The target was an Lrp/AsnC family transcriptional regulator from Paracoccaceae.

Target sequence: MSHCVFVQLRCRPGTAYRVADAIALKEIHSEMYSTSGEYDLLLKLYIPDDADIGRYINEELLDVPEIERSLTTLTFRTF

Starting antibody Fv, with heavy (HC) and light (LC) chains each numbered sequentially: VH: QVQLQQSGPELVRPGVSVKISCKGSGYIFTEEAMHWVKQSHAESLEWIGVIRPWNNRANYNQKFKDKATMTVDISSSTAYLELARLTSEDSAIYYCARKGEHSYTLHYWGQGTLVTVSS VL: DIVMTQTPKFLLVSAGDKVTITCKASQSIKRSLTWYQQKPGQSPKLLIYYASIRNAGVPDRFTGSGYGTDFTFTISTVQAEDLAVYFCQQRRSSTRTFGGGTKVEIK

All structures and binding outcomes were predicted by computation, and none was measured.

## Variant 1

HC H102Q + LC Y50N was strongly disfavored by the calculation. In the starting design, HC His102 hydrogen-bonded to target Ser2 and lay against Tyr46, while LC Tyr50 covered target Ala51, Tyr56 and Glu60 and hydrogen-bonded to Glu59. Losing both rings plausibly removed useful packing, but the variant could not be placed reliably on the target, and neither replacement was isolated.

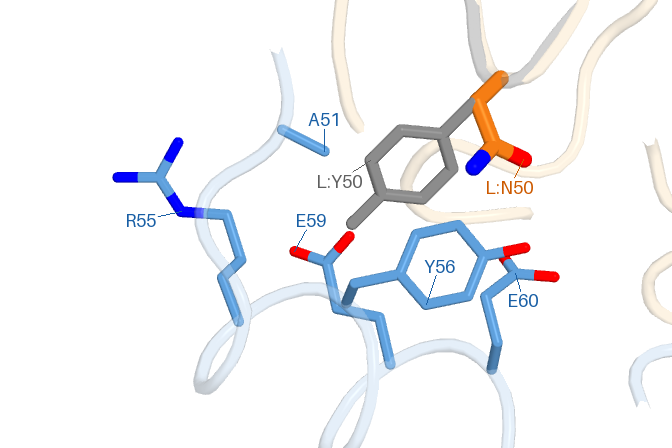
LC Y50N laid onto the parent pose, with the old side chain gray, the new one orange, and target Ala51, Arg55, Tyr56, Glu59 and Glu60 blue. In every panel, a dashed line is a polar contact in that particular model; the text goes by what most predictions agree on, which may be fewer bonds.

## Variant 2

With LC R91G, computed binding went down. The CDR-L3 arginine had hydrogen-bonded to the backbone of target Lys26, whereas glycine made no stable contact, presumably for lack of a side chain to reach that far. HC His102 also lost its bond to target Ser2 and its contact with Tyr46.

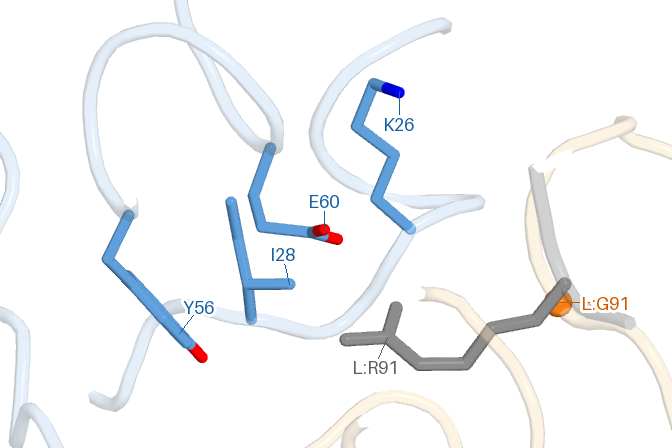
LC R91G near target Lys26, Ile28, Tyr56 and Glu60.

## Variant 3

LC R91P was computed to be unfavorable. Proline, which cannot donate a hydrogen bond, also gave up the target Lys26 backbone, and LC Ser94 parted from target Leu25. A new salt bridge between LC Arg92 and target Glu60 apparently did not compensate.

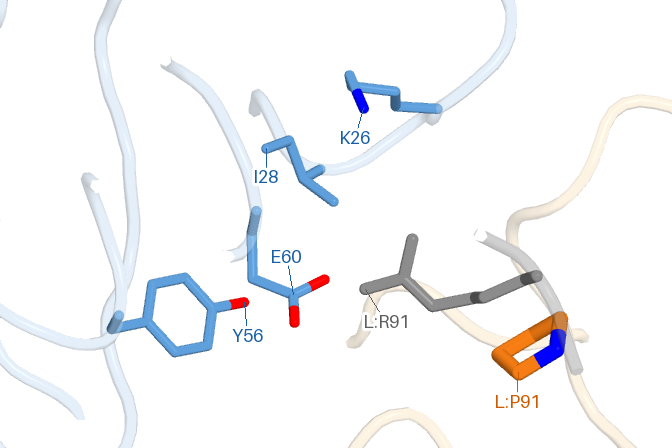
LC R91P with target Lys26, Ile28, Tyr56 and Glu60.

## Variant 4

The predicted effect of HC N59L + LC R31D was strongly negative. HC Asn59 had rested against target Leu25, and LC Arg31 had formed a salt bridge with target Glu59 despite lying near the like-charged Arg55. Aspartate may have been repelled by target Glu59 and Glu60, but no dependable pose emerged, and the HC replacement could also have contributed.

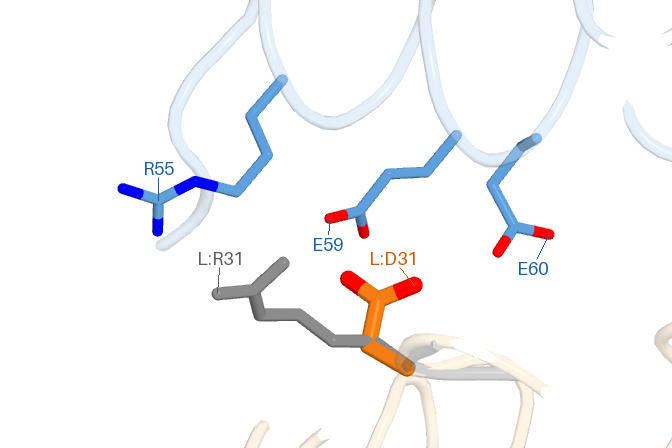
LC R31D overlaid on the parent pose beside target Arg55, Glu59 and Glu60.

## Variant 5

HC H102R left computed binding essentially unchanged. Like histidine, arginine at this CDR-H3 position hydrogen-bonded to target Ser2 and contacted Tyr46, suggesting that a ring was not required here. The starting design remained the parent sequence.

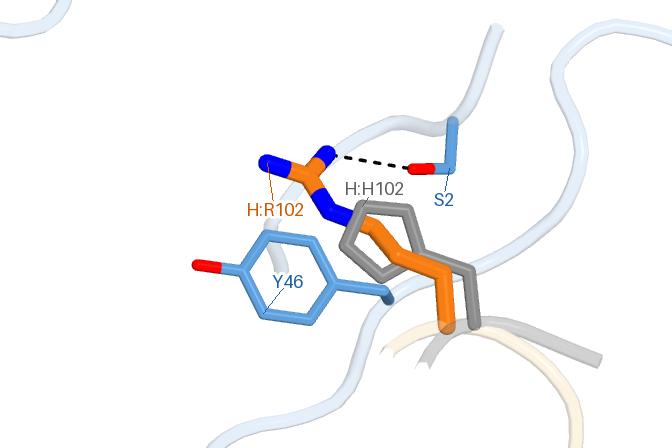
HC H102R beside target Ser2 and Tyr46.

## Variant 6

HC K99R was favored by the calculation and entered the parent sequence. The CDR-H3 lysine had simply leaned against target Glu27. Arginine kept that contact and added a salt bridge to it and a hydrogen bond to the target His29 backbone, probably because its broad guanidinium group can engage neighboring acceptors together. LC Tyr67, in the framework, also took over from LC Tyr50 in hydrogen-bonding to target Glu59, while HC Glu32 came close to the like-charged target Glu27.

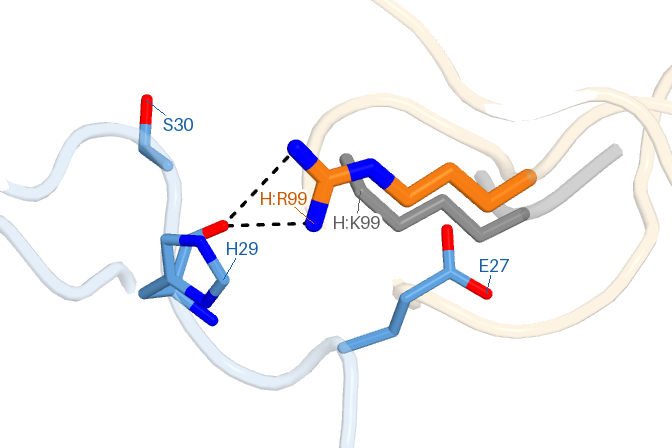
HC K99R with target Glu27, His29 and Ser30.

## Variant 7

LC K30N + LC R91Y made the design less likely to bind, by the model. LC Lys30 had lain against target Glu59, which asparagine only grazed. LC Arg91 had bonded to the backbone of target Lys26 and Glu27, whereas tyrosine found no lasting contact. This resembled the glycine and proline results, although the two replacements were not separated.

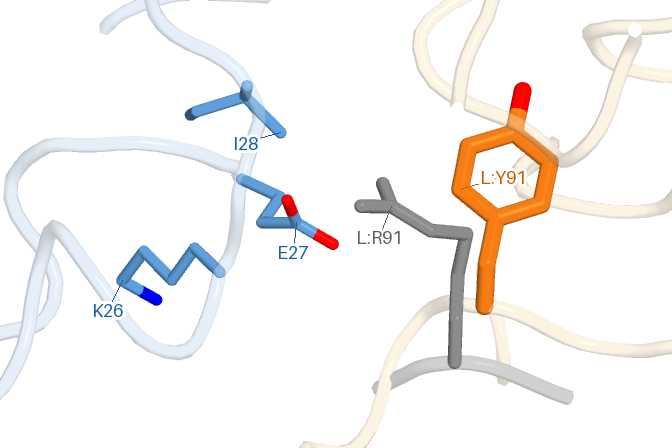
LC R91Y near target Lys26, Glu27 and Ile28.

## Variant 8

LC R92K was computed to be neutral and was not retained. Lysine reproduced the arginine's hydrogen bond to the target Glu59 backbone and its salt bridge with Asp63. Either long, positive side chain appeared to suit this acidic patch.

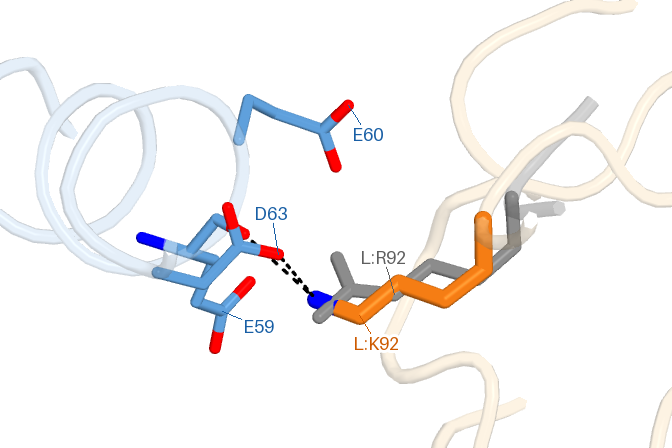
LC R92K beside target Glu59, Glu60 and Asp63.

## Variant 9

LC S32F had little predicted effect, and the parent sequence was kept. In CDR-L1, serine's hydrogen bond to target Glu60 gave way to packing of the phenyl ring against target Ile28, Tyr56 and Glu60. Elsewhere, LC Lys30 gained a salt bridge with target Glu59, while HC Arg99 lost its bridge to target Glu27. The gains and losses may have canceled.

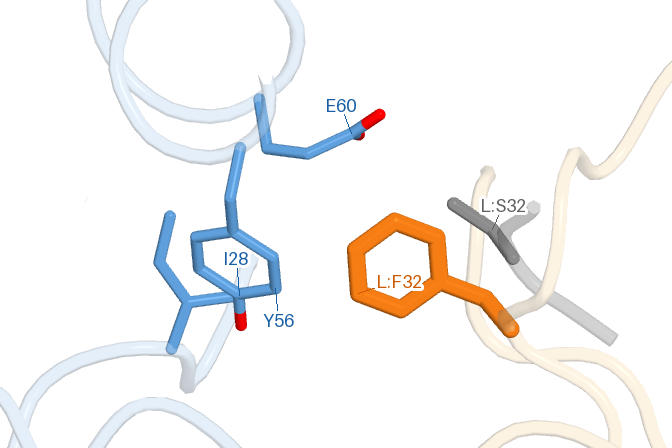
LC S32F with target Ile28, Tyr56 and Glu60.

## Variant 10

Computed binding held about level with LC I53M, which was not carried forward. Methionine met target Pro48 as isoleucine had, consistent with a CDR-L2 contact that accepted either nonpolar shape. LC Tyr67 gained a hydrogen bond to target Arg55, while LC Arg31 lost its salt bridge with target Glu59.

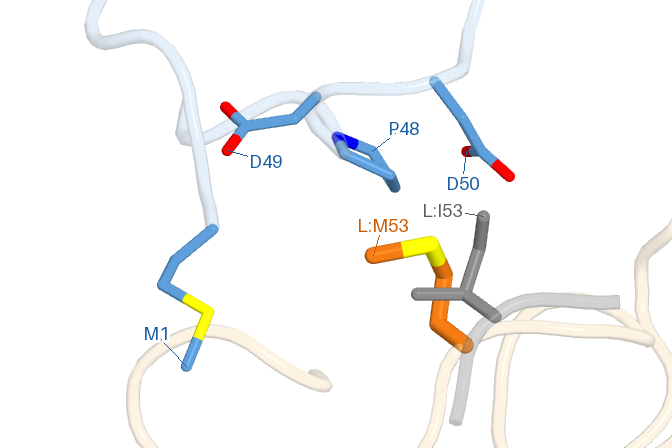
LC I53M near target Met1, Pro48, Asp49 and Asp50.

## Variant 11

The calculation disfavored HC R52K. The CDR-H2 arginine had only brushed target Ala24 and Leu25, and lysine made no persistent contact, so the local change explained little. The cost may have been indirect: despite gains elsewhere, HC Arg99 lost its salt bridge with target Glu27, and LC Tyr67 let go of target Glu59.

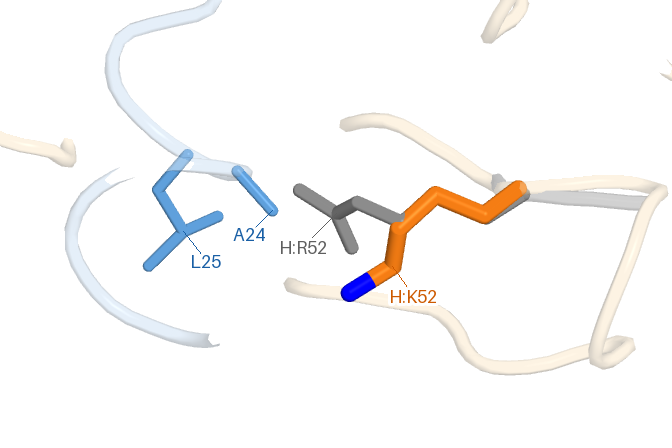
HC R52K near target Ala24 and Leu25.

## Variant 12

For HC W54Y + LC R91K, the predicted effect was positive, and both replacements joined the parent sequence. Neither aromatic residue at HC 54 contacted the target consistently. LC Lys91 kept the backbone hydrogen bond to target Glu27 but not that to Lys26, and HC Arg99 lost its salt bridge. HC Glu32 no longer lay near target Glu27, which may have eased repulsion, but the contacts did not clearly explain the gain or assign it to either replacement.

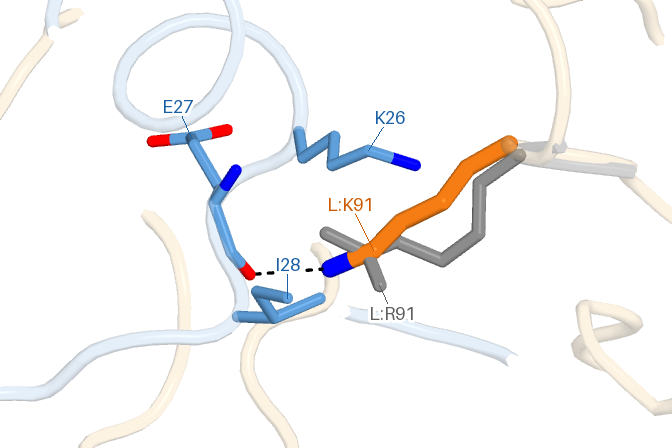
LC R91K with target Lys26, Glu27 and Ile28.

## Variant 13

LC S32N + LC R92L lowered computed binding. LC Asn32 hydrogen-bonded to target Glu60, which serine had scarcely reached in this parent sequence. LC Leu92, however, lost the arginine's salt bridges with target Glu60 and Asp63 and its bond to the Glu59 backbone. Since lysine had been tolerated there, loss of the charged donor was a plausible cause, though it was not tested alone.

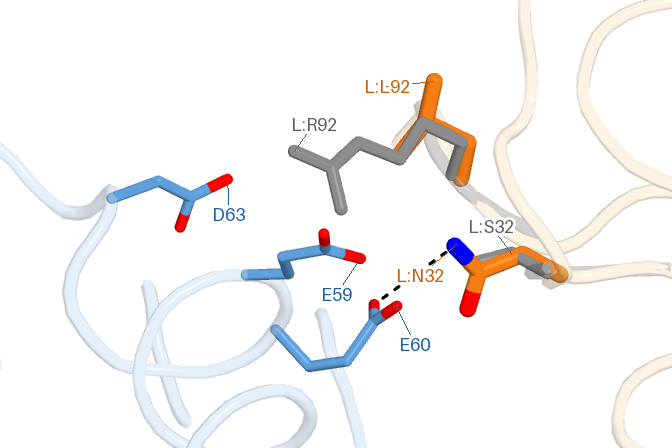
LC R92L and LC S32N beside target Glu59, Glu60 and Asp63.

## Variant 14

Computed binding went up with HC A33P, which was added to the parent sequence. The CDR-H1 alanine had made only marginal contact with target Glu27, whereas proline sat against it. HC Tyr104 gained a hydrogen bond to target Ser30, although LC Arg96 lost its salt bridge with target Glu27. The proline ring may have filled space and steadied the loop.

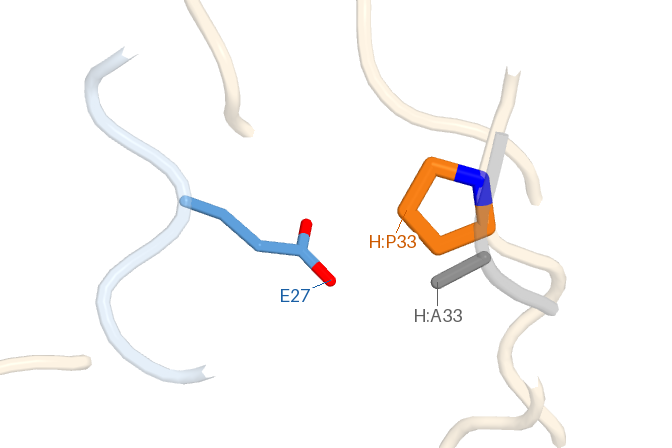
HC A33P beside target Glu27.

## Variant 15

HC Y104W was computed to be highly unfavorable. The CDR-H3 tyrosine had nestled against target Glu27 through Ser30 and Tyr46, hydrogen-bonding to the Ser30 side chain and the backbones of Ser30 and Tyr46. Tryptophan kept much of this packing and the bond to target Tyr46, but lost the Glu27 contact and the bonds to Ser30. The site probably depended on the tyrosine hydroxyl, which the bulkier indole lacks.

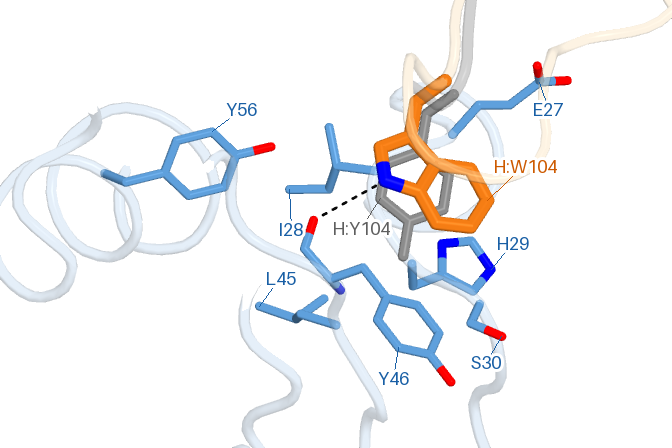
HC Y104W among target Glu27, Ile28, His29, Ser30 and Tyr46.

## Variant 16

By the model, HC R99K + LC S32N was much less likely to bind. HC Lys99 still touched target Glu27 but lost the bond to the His29 backbone, and HC Tyr104 lost its bond to the target Ser30 backbone. LC Asn32 hydrogen-bonded to target Glu60 as serine had. Variant 6 suggested that the return to lysine was costly, although a contribution from asparagine could not be excluded.

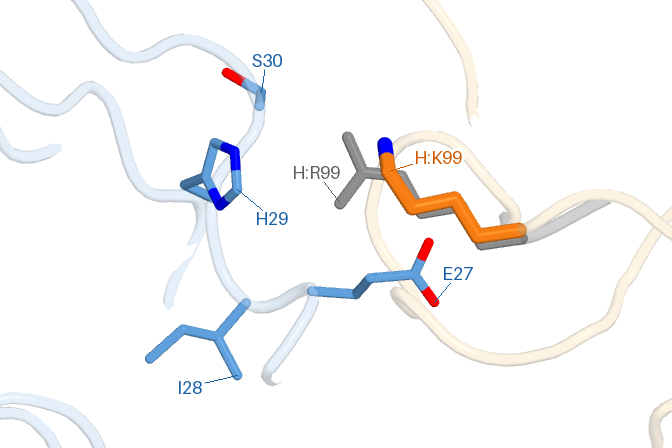
HC R99K with target Glu27, Ile28, His29 and Ser30.

## Final design

The best design was variant 14, carrying HC A33P + HC W54Y + HC K99R + LC R91K. Its computed binding was far above that of the starting design, and its interface was predicted with confidence.

Final sequence: VH: QVQLQQSGPELVRPGVSVKISCKGSGYIFTEEPMHWVKQSHAESLEWIGVIRPYNNRANYNQKFKDKATMTVDISSSTAYLELARLTSEDSAIYYCARRGEHSYTLHYWGQGTLVTVSS VL: DIVMTQTPKFLLVSAGDKVTITCKASQSIKRSLTWYQQKPGQSPKLLIYYASIRNAGVPDRFTGSGYGTDFTFTISTVQAEDLAVYFCQQKRSSTRTFGGGTKVEIK

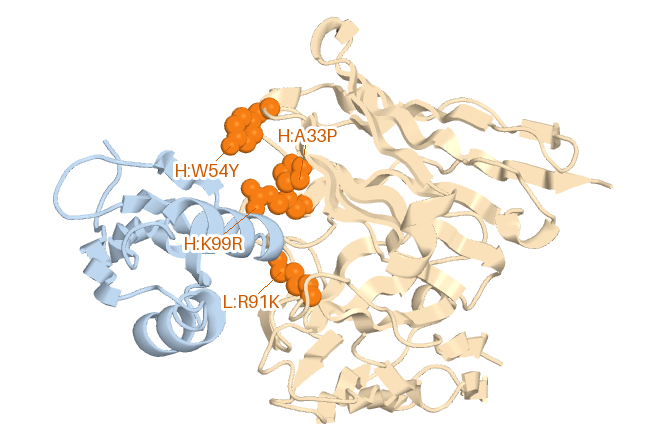
The final complex, with the target pale blue, the binder pale orange, and side chains that differ from the start as orange spheres.

The predictions favored a binder that gripped the target's Leu25 to Ser30 segment, especially its backbone. This called for tyrosine at HC 104, arginine at HC 99 and a long, positive donor such as lysine or arginine at LC 91. HC Pro33 and HC His35 engaged target Glu27, and LC Arg96 bonded to the target Leu25 backbone. The acidic patch of target Glu59, Glu60 and Asp63 was met by positive side chains at LC 30, 31 and 92 and tyrosines at LC 50 and 67, although support for these came mainly from contacts and paired replacements.

The calculation tolerated arginine at HC 102, phenylalanine at LC 32, methionine at LC 53 and lysine at LC 92. It argued against uncharged residues at LC 91 and, less certainly, against removing positive charge opposite the acidic patch. Even conservative replacements were disfavored in places, notably tryptophan at HC 104 and lysine at HC 52 or HC 99.